Scientist: The target is an HTH merR-type domain-containing protein from Lachnospiraceae bacterium, possibly just one domain of it: MESEYVSIGELVRITNCRYSTLKYYTEEGLLDFEQEEENLTRRFPRERAVGQVNEIQKLKKEGHNIAEIKDILR

The starting binder is a nanobody, numbered sequentially along its chain: QVQLVESGGGLVQAGGSLTLSCVASGRTSSVYVMGWFRQAPGKEREFVAAILWFFGTTNYADSVKGRFTISRDDAKNTVYLQMNSLKPEETAVYYCAASRSLSRDLTPGSVDYWGQGTQVTVSS

Structure prediction before any mutation:
Amino acid sequence: MESEYVSIGELVRITNCRYSTLKYYTEEGLLDFEQEEENLTRRFPRERAVGQVNEIQKLKKEGHNIAEIKDILR
Amino acid sequence: QVQLVESGGGLVQAGGSLTLSCVASGRTSSVYVMGWFRQAPGKEREFVAAILWFFGTTNYADSVKGRFTISRDDAKNTVYLQMNSLKPEETAVYYCAASRSLSRDLTPGSVDYWGQGTQVTVSS
């Protein structure tokens, strides 16, 4: 049974995106996550986060920069 | 390859509320935008609301802002349209729409899949 939430390391393995790229997307507000106050580990909803990464990567392949991607998706 | 099935339509008095549902099935992984259009008799199909599936960003026609809310349930591949304070002029067939294009301006030409439509009748 697959977990409903994944860590950023699991996202790297699922999406084949570099850790630094996913960290950047997260810092830019493009990936949704949950984080408890006492727990510094961020948890990403699996299906949503994978879909979000896929959409971002598609727009990047089409030549959009991050500012444009934020405007399209947010 | 994607099927959209609407439900929740019916007869309601002016000022009343209705919730429409649309369940997507098939090859839904490439559907990035879902939304609703409506068509009154003798009129063109007009945009009502849209939601970016994975980001949750919403867009509404000016005529429905503040009264209608579009939302999604990821687990059920379902989009909802909550319609409050309904007016008689909102009587129409409401269509679920889905697009494989990443566009905030969902137009009839950008829609890849249509549902069968559900009748909403608002009596005065």

How does it sit?

Colleague: Every structure and outcome here is computed, not measured. In CDR2, the binder's F54 and F55 lie against a partly hydrophobic patch around target Q52 and E55, while its L52 and T57 meet target L73. CDR3 reaches target K58, L59 and D71, and CDR1 touches target E55. Framework D74 forms a salt bridge with target R48, though the binder's like-charged R72 is also close.

Scientist: The first step is F55W. The binder's F55 touches target L30, Q52, E55, I56, L73 and R74. True or false: predicted binding changes very little.

Colleague: False; it deteriorates. Tryptophan keeps most of those neighbours and hydrogen-bonds to target E55, but loses a backbone hydrogen bond to target R74. The larger ring may fit less comfortably.

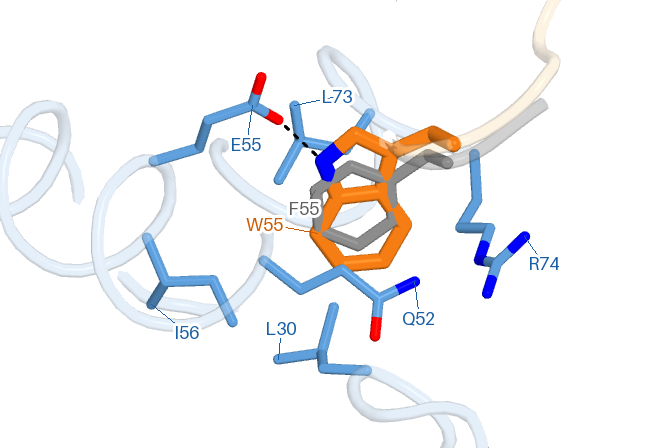
Binder mutation F55W among target L30, E55, I56 and L73, with the old side chain gray, the new one orange and target residues blue. Here and below, any dashes link polar atoms that lie close in one sampled model; the discussion ignores those that don't recur across predictions.

Scientist: Y32L/F55L replaces the ring on target E55 and the ring beside target L30 and L73. How does it alter modelled recognition?

Colleague: Recognition worsens greatly, and no reliable pose emerges. Leucine may not cover what a flat ring does, but either mutation could be responsible.

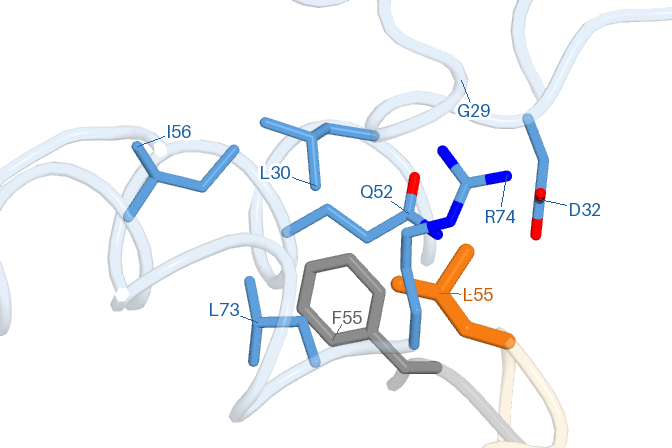
F55L near target L30, Q52, I56 and L73.

Scientist: In CDR3, R100's backbone hydrogen-bonds to target K58, and L102 touches target E55, K58 and L59. How does R100I/L102D affect the computed favourability of binding?

Colleague: It goes down sharply, leaving the binder's placement uncertain. Aspartate might be repelled by target E55, though losing the arginine could matter as much.

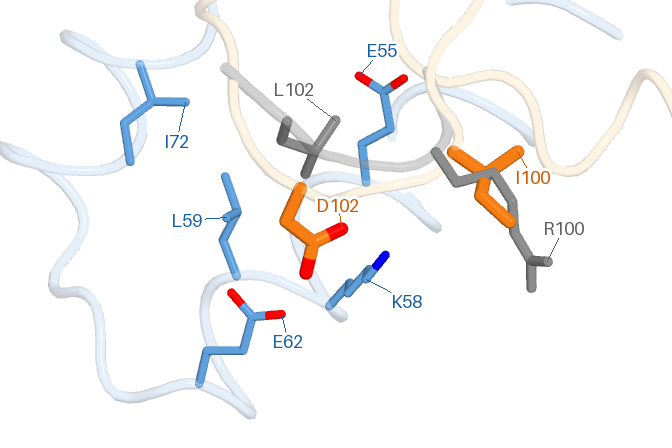
R100I/L102D laid onto the parent's pose, near target E55, K58 and L59.

Scientist: F55Y/T57S changes the ring in the hydrophobic patch and the threonine that touches target R74 and bonds to target L73's backbone. Is this a worse binder than the parent, the best design so far?

Colleague: No, it is predicted to bind about the same, so the parent stays. Tyrosine gains a hydrogen bond to target L30's backbone but gives up target I56 and the bond to R74. Serine keeps the bond to target L73 without touching R74. Gains and losses may cancel.

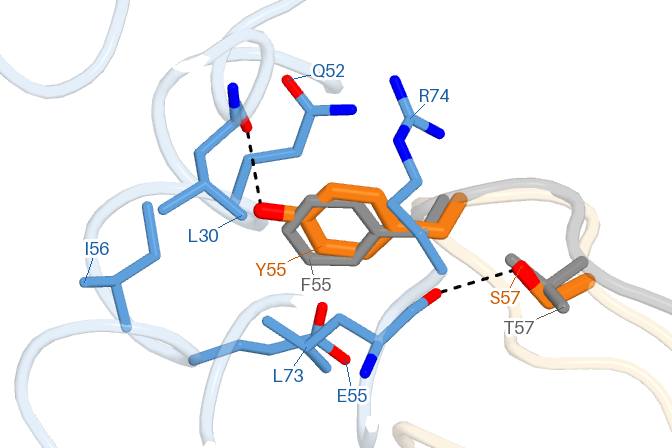
F55Y/T57S with target L30, I56, L73 and R74.

Scientist: F54R/F55Y alters that ring again, along with F54, which rests on target G51, Q52 and E55. True or false: expected binding hardly changes.

Colleague: False; it deteriorates badly, with no dependable pose. Tyrosine was tolerated in the previous step, so suspicion falls on arginine. Glycine leaves a shallow surface that probably suits a ring better than a flexible, charged chain.

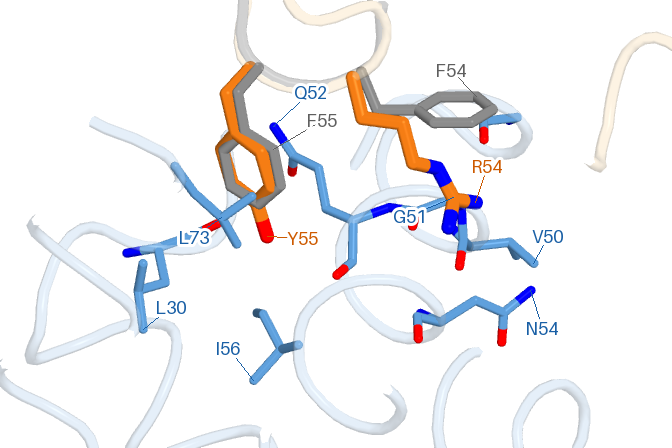
F54R/F55Y laid onto the parent's pose, near target L30, G51 and Q52.

Scientist: The binder's L52 touches only target L73. What does L52F do to predicted recognition?

Colleague: It becomes far worse, and the complex has no convincing arrangement. Phenylalanine is also hydrophobic, so the trouble is probably size or shape.

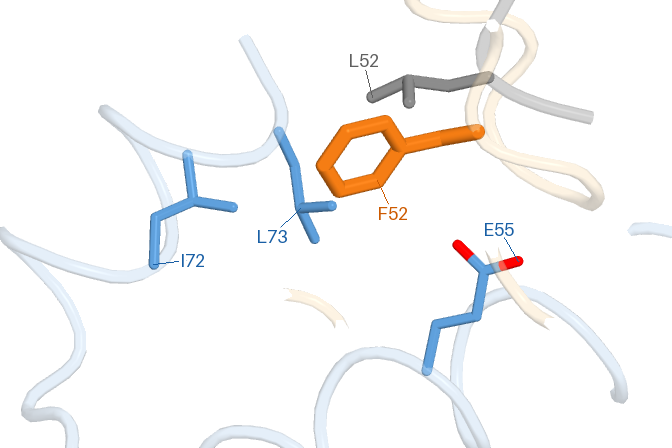
L52F beside target E55, I72 and L73.

Scientist: Y32H/F54L/T57Y changes residues that meet target E55, G51 and L73, respectively. What happens to the computed favourability of binding?

Colleague: It falls steeply, and no pose can be trusted. Leucine removes a ring, histidine shrinks another, and tyrosine puts bulk where a short side chain made a hydrogen bond. Their effects can't be separated.

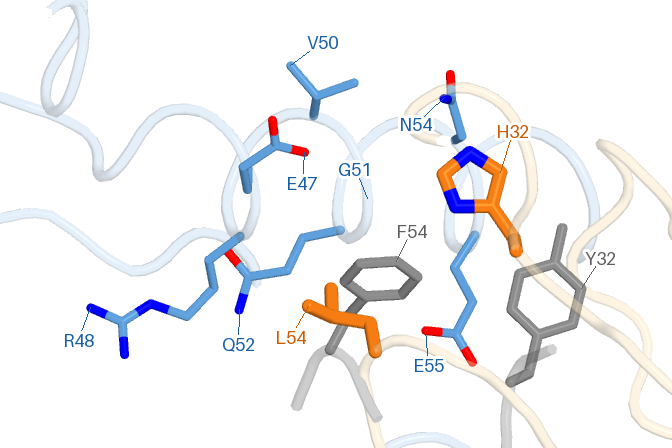
F54L and Y32H near target G51, Q52 and E55.

Scientist: L52A shortens the leucine against target L73. Is the predicted binder worse than the parent?

Colleague: Yes, far worse, without a settled pose. Since both larger and smaller side chains fare badly, leucine seems to fill a closely fitted space, perhaps also supporting CDR2.

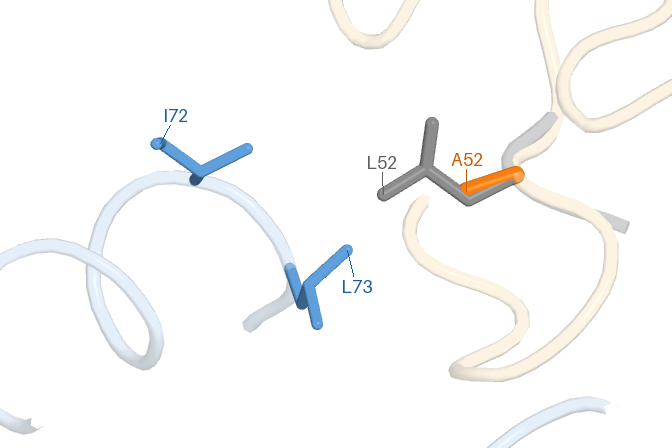
L52A laid onto the parent's pose, beside target I72 and L73.

Scientist: Y32K replaces the tyrosine lying on target E55. True or false: modelled binding changes very little.

Colleague: True, and the parent stays. Lysine keeps that contact and adds a salt bridge, while the binder's F54 picks up target R48 and its L102 picks up target L73. An exposed charge pair may only repay the cost of shedding water and losing the ring.

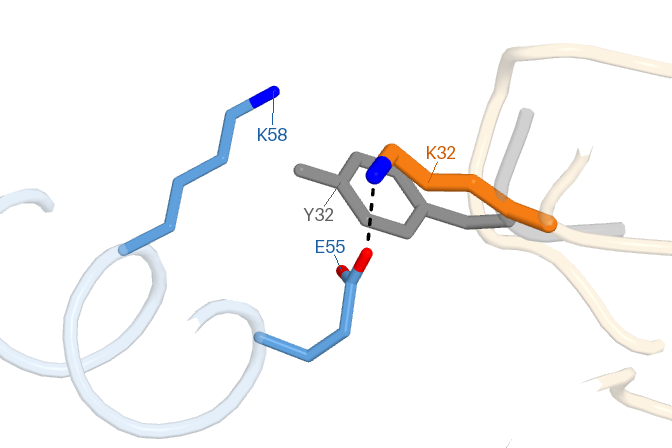
Y32K with target E55 and K58.

Scientist: V33R/F55Y combines the tyrosine swap in the hydrophobic patch with a change to CDR1's V33, which has no steady target contact. How does predicted recognition respond?

Colleague: It improves, and this becomes the parent. R33 forms a salt bridge with target E55, and Y55 again bonds to target L30's backbone. Unlike Y32K, this adds a charge while keeping Y32. The bridge is a plausible cause, but R33 isn't tested alone.

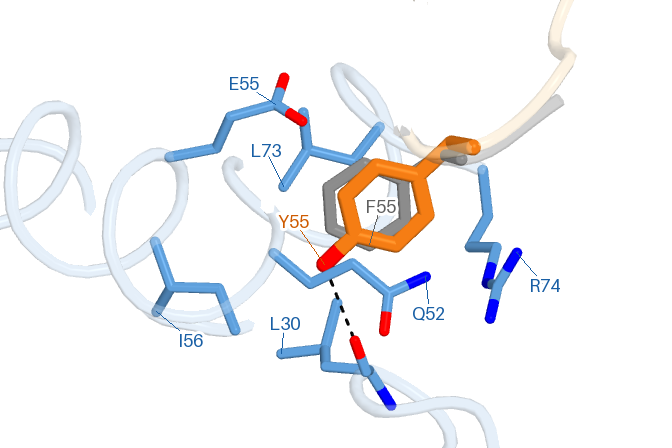
F55Y among target L30, Q52, E55 and L73.

Scientist: Y55F/S103T removes the hydroxyl bonded to target L30 and alters a CDR3 serine with no steady contact. How is the expected favourability of binding affected?

Colleague: It goes down. F55 regains target I56 and its backbone bond to target R74, while T103 makes no lasting contact. The lost bond to target L30 may matter here, or threonine may disturb the loop.

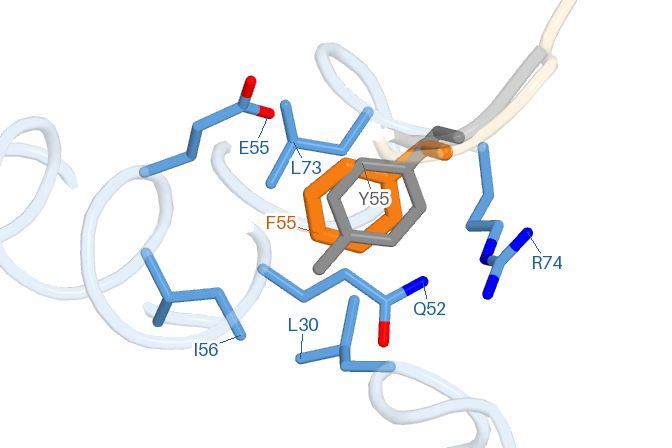
Y55F among target L30, I56, L73 and R74.

Scientist: In this parent, F54 touches target R48 and G51, and its backbone bonds to target Q52. Does F54Y make a worse binder?

Colleague: No, predicted binding is about the same, and the mutation isn't kept. Tyrosine makes the same contacts, suggesting that the ring does the work and the hydroxyl is simply accommodated.

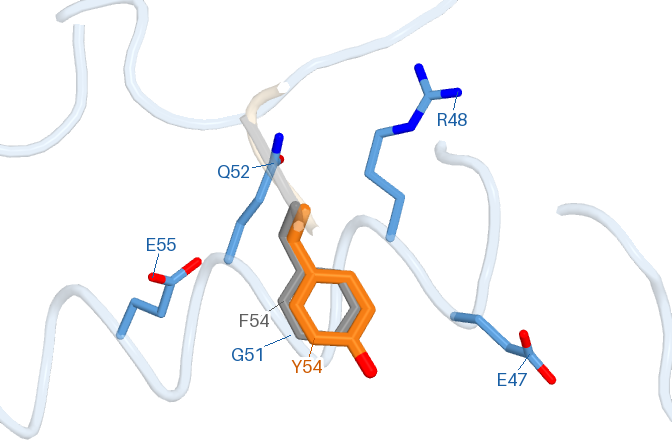
F54Y near target R48, G51 and Q52.

Scientist: L52P/S103F changes the leucine on target L73 and the serine that lacks a steady partner. True or false: computed binding stays much the same.

Colleague: False; it deteriorates severely, with no credible pose. Proline restricts the backbone at an already sensitive position, although the bulky F103 could contribute.

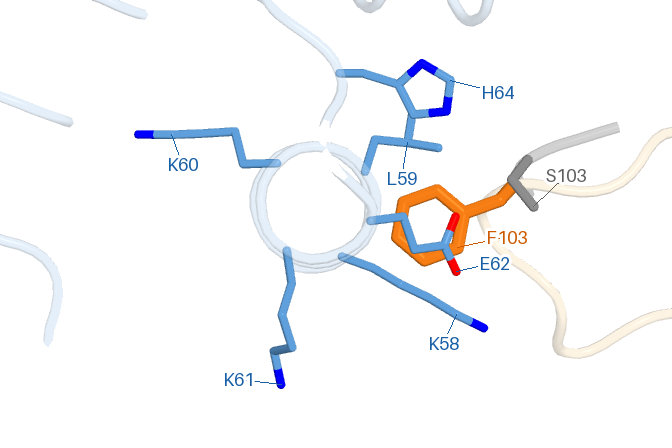
S103F laid onto the parent's pose, near target K58, L59, E62 and H64.

Scientist: The binder's L102 now rests against target E55 and L59. How does L102S alter modelled recognition?

Colleague: Recognition improves, giving a new parent. Serine hydrogen-bonds to target E55, and the binder's Y32 gains contact with target K58. A small hydroxyl-bearing side chain probably suits the neighbouring carboxylate better than a greasy one.

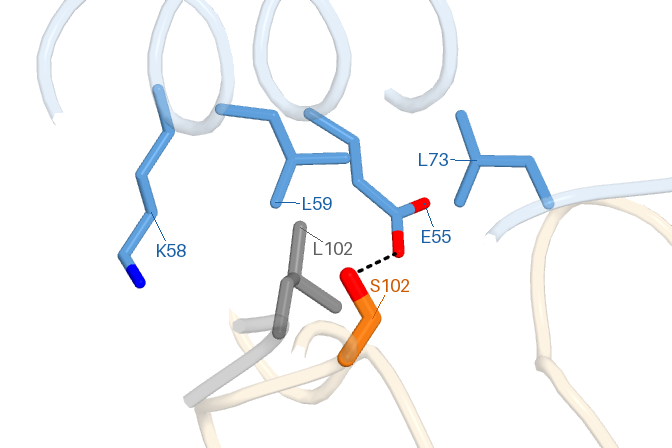
L102S with target E55, K58 and L59.

Scientist: Y55F, by itself, takes away the hydroxyl that bonds to target L30. What happens to the predicted favourability of binding?

Colleague: It drops a long way, and the pose becomes unreliable. The hydroxyl appears important in this parent, though one bond hardly explains so large a fall when the starting design sits on the target with phenylalanine.

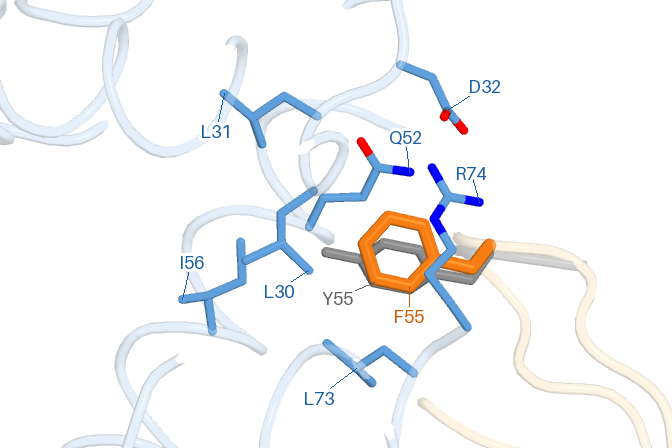
Y55F laid onto the parent's pose, near target L30, I56 and L73.

Scientist: Y55Q/S102H/S103Q replaces that tyrosine, the serine bonded to target E55, and a serine now just brushing target L59, E62, H64 and I72. Is the binder expected to be worse?

Colleague: Yes, much worse, with no well-defined placement. Glutamine lacks the ring's broad hydrophobic face, and the larger CDR3 residues may crowd the interface. No one mutation can be blamed.

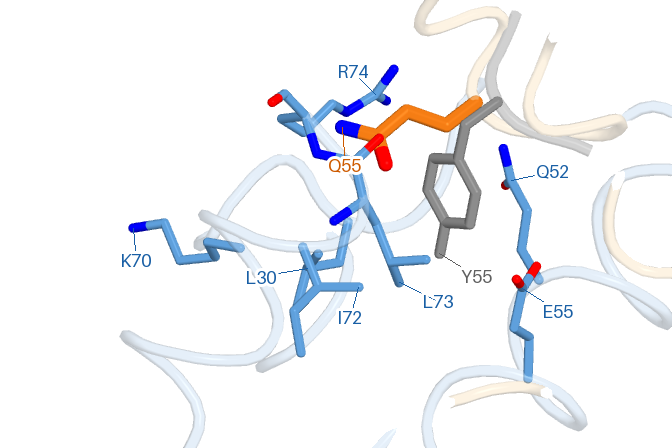
Y55Q laid onto the parent's pose, near target L30, Q52 and L73.

Scientist: Y55R/S102R puts arginines in place of the partners of target L30 and E55. True or false: predicted binding barely moves.

Colleague: False; it deteriorates greatly, and no clear pose remains. Although target E55 is acidic, one charge would land among leucines and the other near target K58, so either could be unwelcome.

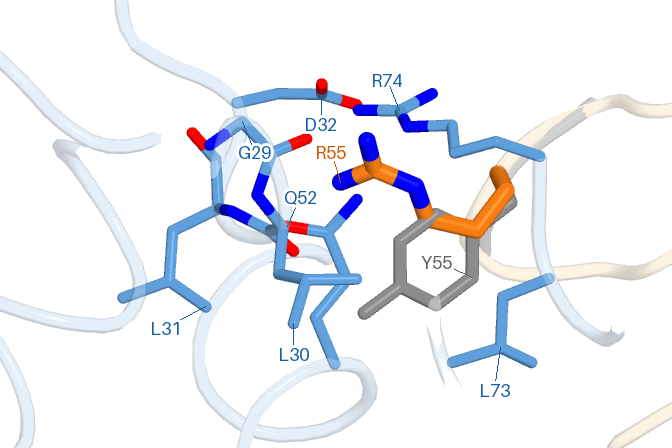
Y55R laid onto the parent's pose, near target L30, L73 and R74.

Scientist: S30D/F54Y/Y55F changes a CDR1 serine without steady contacts, the ring on target R48 and G51, and the ring bonded to target L30. How does computed recognition change?

Colleague: It improves, and all three mutations carry forward. Y54 adds side-chain contact with target Q52, F55 recovers target I56 and the backbone bond to R74, and the binder's S102 settles against target E55 and L59. D30 has no steady partner. Earlier, F54Y alone was neutral and Y55F alone very damaging, so their effects seem to depend on the surrounding sequence. The contacts don't fully explain this.

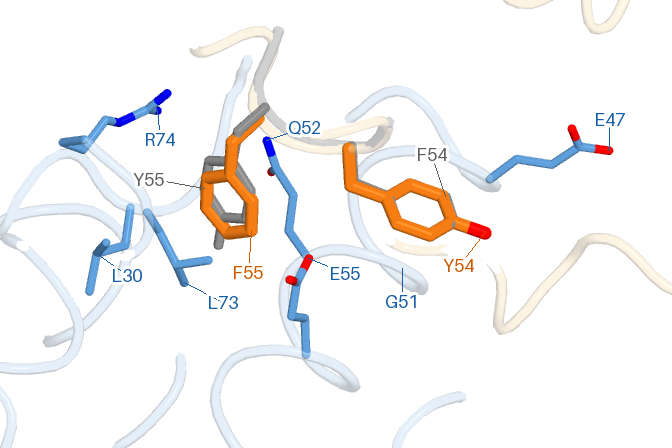
F54Y/Y55F with target L30, G51, Q52 and L73.

Scientist: The binder's R100 now only grazes target K58. How does R100I affect the predicted favourability of binding?

Colleague: It goes down sharply, with no trustworthy pose. So slight a contact can't account for that. Arginine may help shape CDR3, and its loss could also explain the result of R100I/L102D.

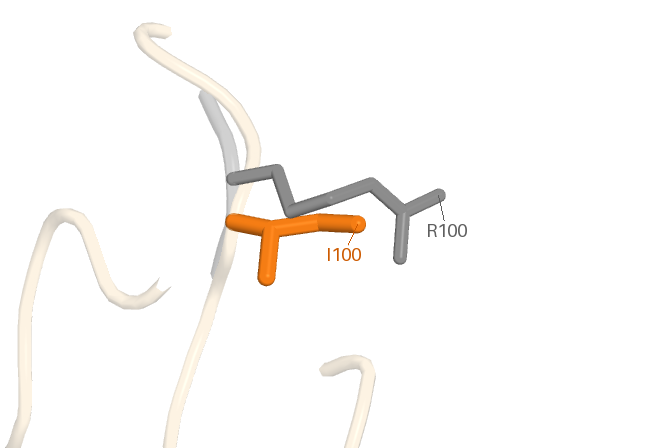
R100I, with no target residue close enough to be drawn.

Scientist: Which design is best overall?

Colleague: The one carrying S30D/V33R/F54Y/L102S, with position 55 back at phenylalanine. It is predicted to bind far better than the start, with a confidently modelled interface: QVQLVESGGGLVQAGGSLTLSCVASGRTSDVYRMGWFRQAPGKEREFVAAILWYFGTTNYADSVKGRFTISRDDAKNTVYLQMNSLKPEETAVYYCAASRSSSRDLTPGSVDYWGQGTQVTVSS

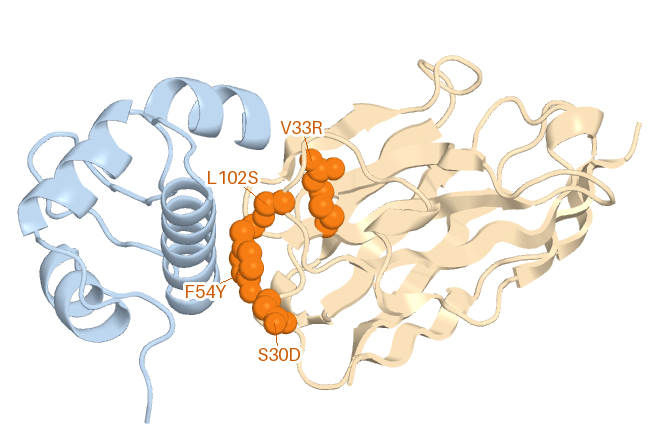
The final complex, with the target pale blue, the binder pale orange and side chains that differ from the start as orange spheres.

Scientist: So what does this target want from a binder?

Colleague: The predictions favour two aromatic rings in CDR2: one at binder position 54, over target R48, G51 and Q52, and one at 55, against target L30, I56 and L73. Whether phenylalanine or tyrosine does better depends on the other mutations. Binder position 52 needs leucine's fit against target L73, and 57 suits a short hydroxyl-bearing side chain that bonds to L73's backbone.

Around target E55, they favour the binder's S102, with Y32 alongside. R33 arrives with a gain, although its salt bridge isn't a steady feature of the final interface. Framework D74 still pairs with target R48, and the binder's R100 is worth keeping despite its scant contact.

They disfavour resizing binder position 52, tryptophan at 55 and isoleucine at 100. Non-aromatic residues at 54 or 55, and charged or bulky replacements at 102, also fare badly, though they appear only alongside other mutations.